# Sequence variants of a minibinder against an Actinomycetes primase/polymerase domain protein

The target was the DNA primase/polymerase bifunctional N-terminal domain-containing protein from Actinomycetes.

Target sequence: MTPAGTPLSPVALRGEDRRSTAAMEAWMYQAARSRQAAVAEWTDQGVALLTAGIAWDAVRVPHAVLAPDLGRDTDPDTLRRLLAELELSGSVFCDPYRPFLYFLVPPGTDQRWPRPLAAGVECLGGTRPYIHHVGVPRLDRLAPPGLYWLTLPHDTGRHADPQRLEQVLRERVAEAAKQNGAPGGPLTSPPPITAPSTT

Starting binder sequence: SFIELFRKKYPVSAIMYIAEYGVDEALEVMKKKGVKTIEEVKKVMKELGLSNPVISDEEAQIVLDAYNEKRKEE

Computed backbone of the complex, before any changes:
């Protein structure tokens, strides 16, 4: 399946990457209700409205839930390094404005995703009665401004692992609760006066 | 249908956060209740569990405007 006319990724690519780009585009088109509309939206606006629950569900994660020092100004390479450190592979894109990360997980994940996990975290899928739609950046968008990809949907491992993502998020929520509720405060603080010394 | 109306009237950047809510179900409830204000839009969204996060006033106004436009076409 070849995109009509203008390629969605105008970035100069190595020869083997042109075939990979076509495969990534084909996968994105599986979630388009109208391929023509999606192509027009990507061409004109750099972002297209795609339907969750077909090729993928999207787990939407606020930056601050993933790590407390992340914000709107966090650069893409910092985010990519964090994803690597946390072993969060698979397709991920960033909305730098709200800000959110979107992890593309297997379709149907919304039926199993825990609710509530954390404020702002949702699995956007297609299980009735709700069919969610997600603004997805054009594949050549790898940095702000606008929505952009942190990890492109390569042939191998296109979906993020929802079990790993859930594990990471639960650990981050637990860490945040300790810092907010624990006596003693910052990293350089002395041990809390009231903290028990268990042996 | 309401997603198609949104696409014709607004850029993707203006509606993509609204589209994450599954707005079609909310619009059906709004029709039954005769919603007229953004506060009523937000109340319907909350009753449906579509409040993580709570829809903003600006987003709720877009929903209300689209709902009112759909009613005029009927």
């Amino acid at each position: 399946m070849t995109p009509a006319g203008t390629p969605l990724s105008p970035v100069a690519l190595r020869g083997e990457d042109r075939r990979s780009t076509a495969a990534m585009e084909a996968w994105m088109y599986q979630a388009a209700r109208s391929r023509q509309a999606a192509v027009a939206e990507w061409t004109d606006q750099g972002v297209a409205l795609l339907t969750a629950g077909i090729a993928w569900d999207a787990v939407r994660v606020p930056h601050a839930v993933l790590a407390p020092d992340l914000g709107r100004d966090t650069d893409p390479d910092t985010l990519r390094r964090l994803l690597a450190e946390l072993e969060l592979s698979g397709s991920v894109f960033c909305d730098p404005y709200r800000p959110f990360l979107y992890f593309l997980v297997p379709p149907g994940t919304d039926q199993r995703w825990p609710r509530p996990l954390a404020a702002g975290v949702e699995c956007l899928g297609g299980t009735r009665p709700y069919i969610h739609h997600v603004g997805v950046p054009r594949l050549d968008r790898l940095a702000p401004p606008g929505l952009y990809w942190l990890t492109l949907p390569h042939d191998t491992g296109r979906h993020a692992d929802p079990q790993r993502l859930e594990q990471v998020l639960r650990e981050r929520v637990a860490e945040a609760a300790k810092q907010n509720g624990a006596p003693g405060g910052p990293l350089t603080s002395p041990p809390p006066i009231t903290a028990p010394s268990t042996t | 249908s309401f997603i198609e109306l949104f696409r014709k009237k607004y850029p993707v950047s203006a509606i993509m956060y609204i589209a994450e809510y599954g707005v079609d179900e909310a619009l059906e409830v709004m029709k039954k209740k005769g919603v007229k204000t953004i506060e009523e839009v937000k109340k319907v969204m909350k009753e449906l569990g579509l409040s993580n996060p709570v829809i903003s006033d600006e987003e709720a106004q877009i929903v209300l405007d689209a709902y009112n436009e759909k009613r005029k076409e009927e």

All structures and outcomes below came from computational prediction, not from laboratory measurement.

Trial 1. Gly22Pro, in a binder loop, was predicted to help binding greatly. Glycine had only grazed target Tyr130, Ile131 and His132, whereas proline rested against Tyr130 and His132. Binder Ile3 also gained contact with target Leu49, and binder Pro53 with target Phe100. The ring probably supplied nonpolar surface while stiffening the loop. The mutation was carried into the parent sequence, the best design so far.

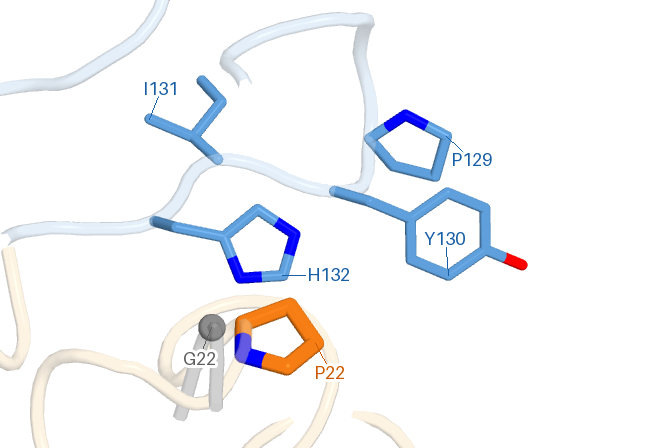
Gly22Pro, with the old residue in gray, the new one in orange, and target Pro129, Tyr130, Ile131 and His132 in blue. Throughout, dashed lines are the polar contacts of just the one model drawn; a bond that most other predictions lack is treated as absent in the text.

Trial 2. According to the model, Glu20Asp in the binder's second helix likely diminished binding. Aspartate kept the salt bridge to target Arg60 and the hydrogen bond to target Tyr102, but no longer packed against that tyrosine. The backbone of binder Asn52 also lost its hydrogen bond to Arg60. Glutamate's extra reach thus appeared to matter even with the charge conserved.

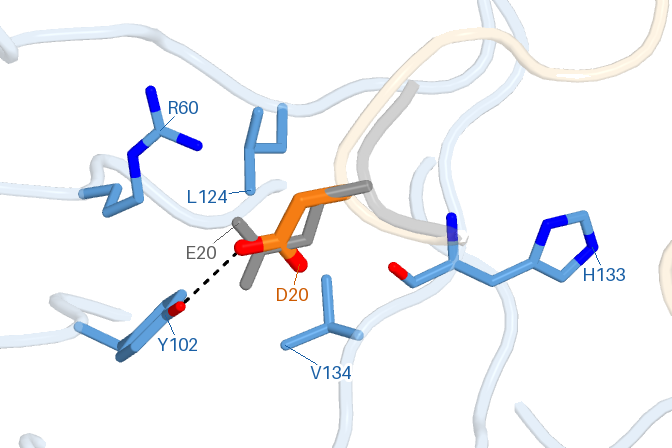
Glu20Asp with target Arg60, Tyr102, Leu124 and His133.

Trial 3. For Ala19Tyr, in the same helix, predicted binding was weakened relative to the parent sequence. Both residues lay against target Leu49 and His133 and formed a main-chain hydrogen bond with His133. The contacts did not explain the loss, although the ring may have been awkward to accommodate.

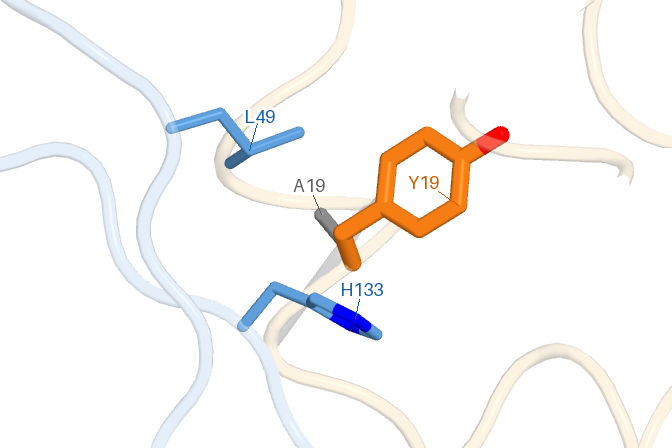
Ala19Tyr with target Leu49 and His133.

Trial 4. For Ile3Val, in the binder's first helix, the computed verdict was neutral. Valine reached target Leu49 and His133 as isoleucine had, suggesting that the extra carbon was dispensable. The parent sequence kept isoleucine.

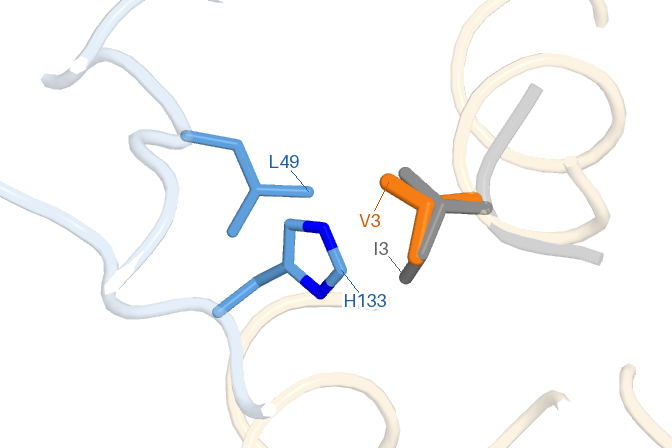
Ile3Val with target Leu49 and His133.

Trial 5. Val12Phe in the second helix, paired with Ser51Tyr in a loop, was predicted to hurt binding severely. Phenylalanine kept valine's packing partners and added target Ala48, but lost the backbone hydrogen bond to target Gln45. Tyrosine reached target Pro190 but lacked serine's side-chain hydrogen bond to target Glu122. Elsewhere, binder Glu4 gained a salt bridge to target Arg33, while binder Asn52 and Pro53 lost contacts with target Arg60 and Arg98, respectively. Either bulky ring could have been responsible.

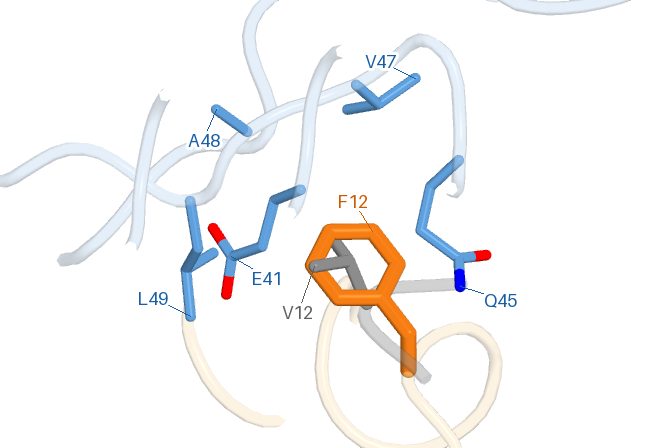
Val12Phe with target Glu41, Gln45, Val47, Ala48 and Leu49.

Trial 6. The model indicated that the loop mutation Leu50Lys likely enhanced binding. Leucine had lain against the acidic target Glu122. Lysine kept that contact and added one with target Arg115, despite their like charges. Binder Asn52 now bonded to target Arg60 through its side chain instead of its backbone. A long, polar residue may have suited this charged surface better, although no salt bridge appeared. The mutation was retained.

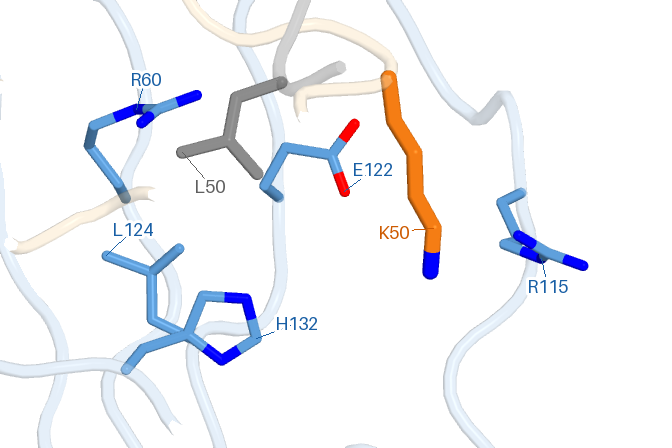
Leu50Lys with target Arg60, Arg115 and Glu122.

Trial 7. With the loop mutations Pro22Phe and Ser51Ile, modelled binding was greatly weakened relative to the parent sequence. Phenylalanine gave up proline's contact with target Tyr130 and only brushed target Ile131. Isoleucine still touched target Glu122 but made none of serine's hydrogen bonds to it or to target Gly120. Binder Tyr21 engaged target Arg60 as binder Asn52 released it. Both mutated sites lost interactions, so neither could be blamed alone.

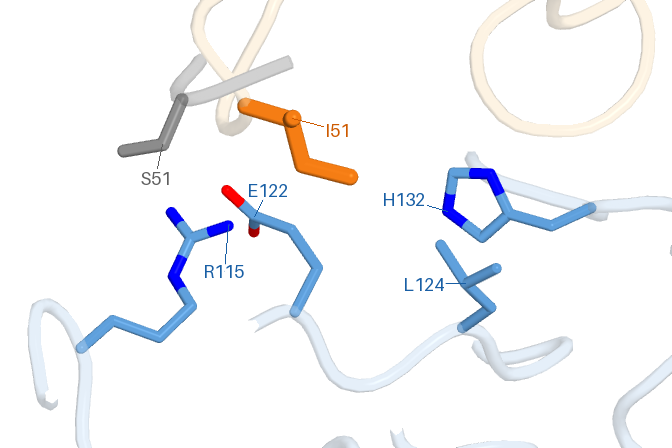
Ser51Ile with target Arg115, Glu122, Leu124 and His132, the old binder superimposed on the new pose.

Trial 8. The predicted verdict on the loop mutation Tyr21Arg was strongly unfavorable. Both residues only skimmed target Ile131 and His132, so direct contacts offered little explanation. Binder Lys50 lost its packing against target Arg115 and Glu122, and binder Ser51 its backbone bond to Glu122. Gains elsewhere, including a salt bridge from binder Glu59 to target Arg98, did not compensate. Tyrosine may have helped hold the binder's loops in place.

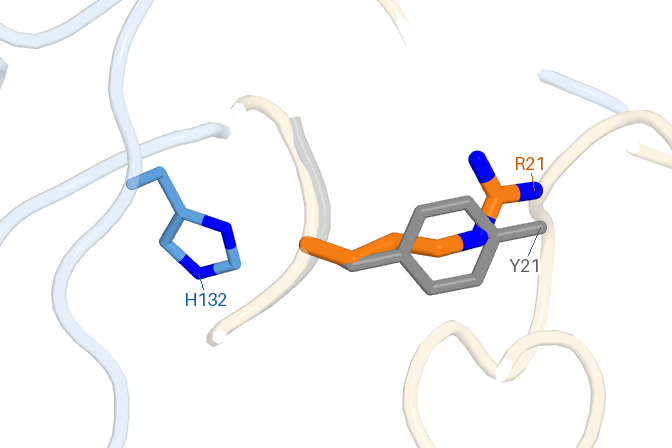
Tyr21Arg with target His132.

Trial 9. Asn52Ser, also in a loop, was predicted to leave binding about the same. Serine preserved the hydrogen bond to target Arg60, suggesting that either small polar side chain could serve. Neighboring binder Lys50 and Ser51 lost some packing, while Ser51 gained a hydrogen bond to the backbone of target Gly120. The mutation was not kept.

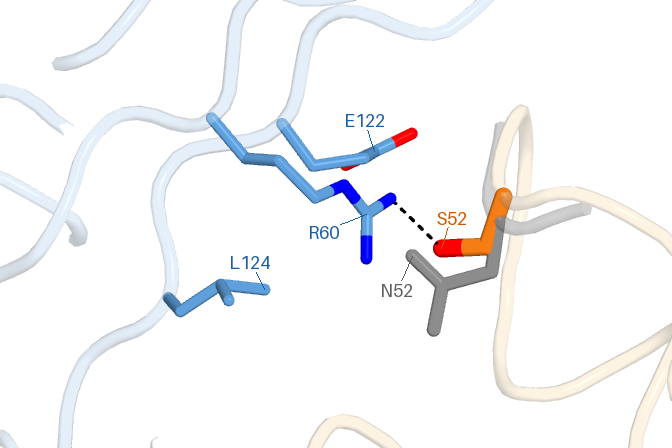
Asn52Ser with target Arg60, Glu122 and Leu124.

Trial 10. According to the model, Ala19Gly likely had little effect on binding. Removing the methyl group ended its packing against target Leu49 and His133, but the main-chain hydrogen bond to His133 survived. Binder Ile15 now leaned on Leu49, perhaps offsetting the loss. Alanine remained in the parent sequence.

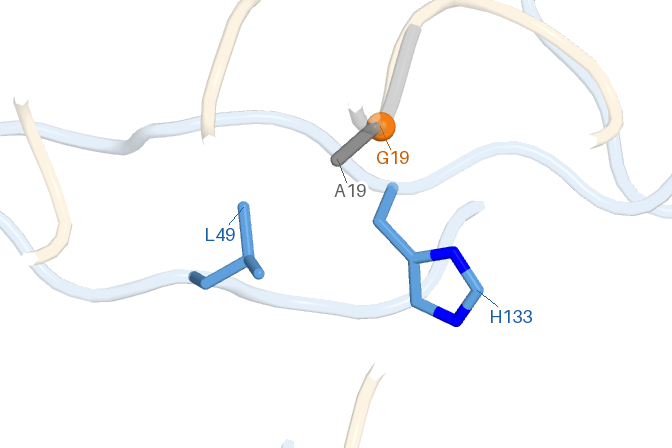
Ala19Gly with target Leu49 and His133.

Trial 11. For Glu20Tyr with Asn52His, predicted binding fell far below that of the parent sequence. Tyrosine still hydrogen-bonded to target Tyr102, but lost the salt bridge to target Arg60, and its backbone bonded to target His132 instead of His133. Histidine kept asparagine's bond to Arg60 and added contact with target Glu122. Binder Ile3, Met16 and Tyr17 each lost a packing contact. Removal of the acid was a plausible cause, but neither mutation was tested alone.

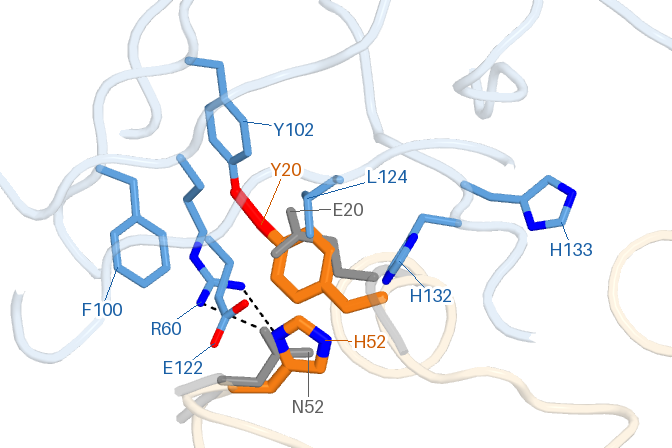
Glu20Tyr and Asn52His with target Arg60, Tyr102, Glu122, His132 and His133.

Trial 12. For Ile15Asn, in the second helix, the computed verdict was strongly unfavorable. Isoleucine had made only marginal contact with target Leu49, yet the variant could not be placed reliably on the target. The nonpolar side chain may have supported the binder's own fold, a role poorly suited to asparagine.

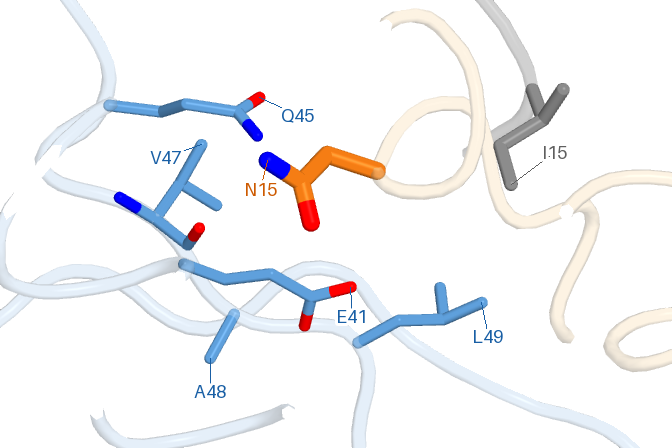
Ile15Asn with target Glu41, Gln45, Val47 and Leu49, the variant superimposed on the earlier design's pose.

Trial 13. Ala19Thr was predicted to hurt binding severely. The binder adopted a different pose, in which threonine made no consistent target contact, forfeiting alanine's packing and its main-chain bond to target His133. Size alone seemed an insufficient reason, because tyrosine had cost less. Branching next to the backbone may have disturbed the helix or its close approach to the target strand.

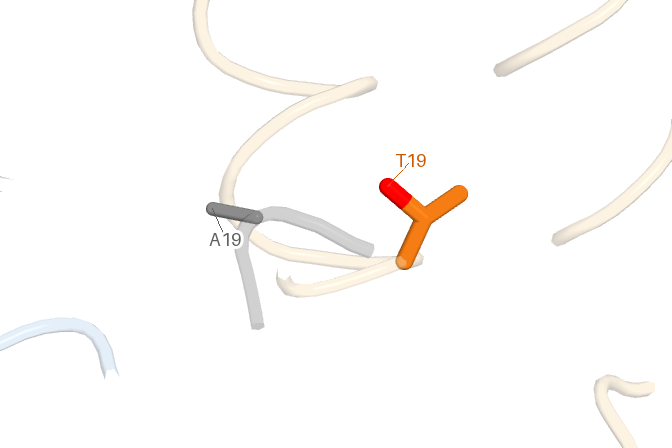
Ala19Thr, with the old binder superimposed on the new pose.

Trial 14. The model indicated that Tyr17Asn in the second helix, together with Leu27Tyr in the third, likely enhanced binding. Binder Tyr17 had hydrogen-bonded to target Asp95 and lain against it and target Arg98. Asparagine bonded to Arg98 instead, and binder Glu20 gained a salt bridge to that arginine, perhaps because the ring no longer intervened. Binder Ser51 exchanged packing for a further hydrogen bond to the backbone of target Gly120. Binder position 27 had no persistent target contact before or after, but an indirect contribution could not be excluded. Both mutations were retained.

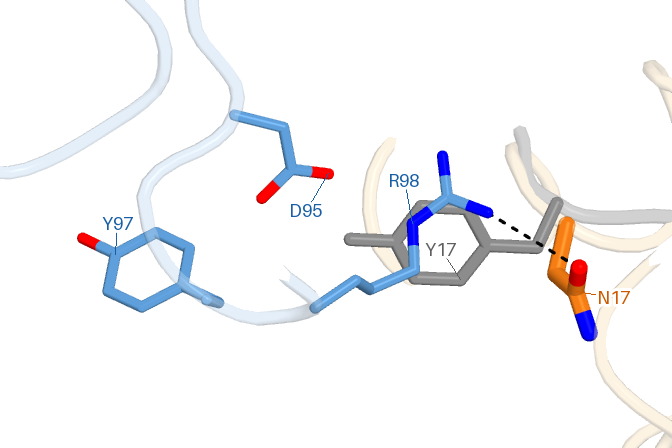
Tyr17Asn with target Asp95, Tyr97 and Arg98.

Trial 15. When Ala19Gly was repeated, predicted binding was essentially unchanged relative to the updated parent sequence. Glycine again lost the packing against target Leu49 and His133 while keeping the main-chain hydrogen bond. No compensating contact appeared this time, suggesting that the methyl group contributed little. The mutation was not kept.

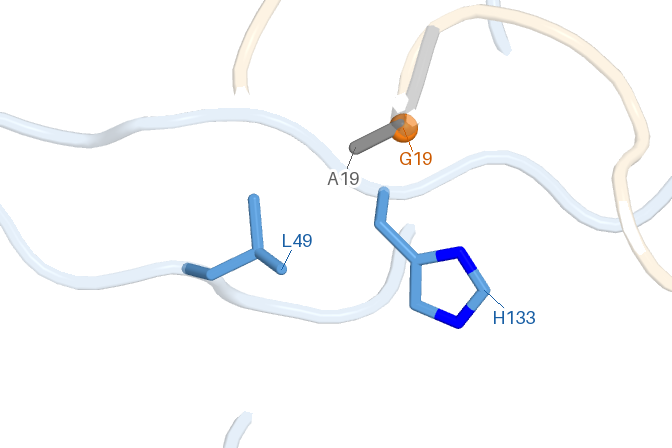
Ala19Gly beside target Leu49 and His133.

The best design came from trial 14 and carried Tyr17Asn, Gly22Pro, Leu27Tyr and Leu50Lys. Its interface was modelled with confidence, and it was predicted to bind far better than the starting design.

Final binder sequence: SFIELFRKKYPVSAIMNIAEYPVDEAYEVMKKKGVKTIEEVKKVMKELGKSNPVISDEEAQIVLDAYNEKRKEE

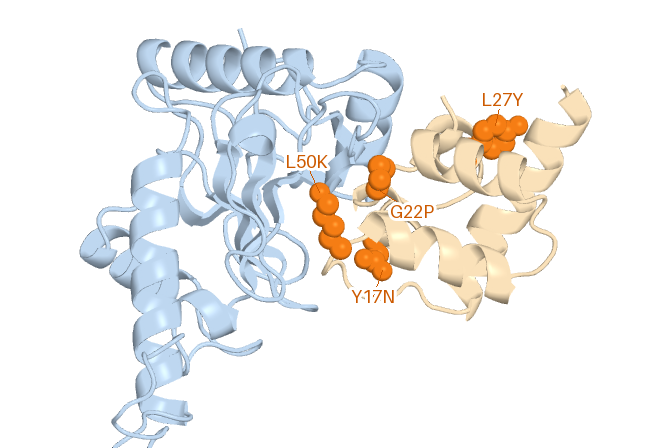
The final complex, with the target in pale blue, the binder in pale orange and side chains that differ from the start as orange spheres.

Overall, the predictions favored an interface built around the binder's second helix. They preferred glutamate at position 20, long enough to pack against target Tyr102 while pairing with target Arg60 and Arg98, and alanine or glycine at position 19, bonded through the backbone to target His133. Aliphatic binder residues at positions 3 and 12 covered target Leu49. Binder Arg7, Met16 and Glu25, which were never varied, met target Glu41, Leu147 and Tyr130, respectively. In the binder's loops, the predictions favored Pro22 against target Tyr130, Lys50 and Ser51 beside target Glu122, and asparagine or serine at position 52 facing target Arg60. Binder Asn17 and Tyr27 were supported only as a pair.

The predictions disfavored shortening binder Glu20, placing tyrosine or threonine at position 19, and the double mutations that put bulkier residues at positions 12 and 51, 22 and 51, or 20 and 52. They also favored keeping binder Ile15 and Tyr21, even though both scarcely contacted the target.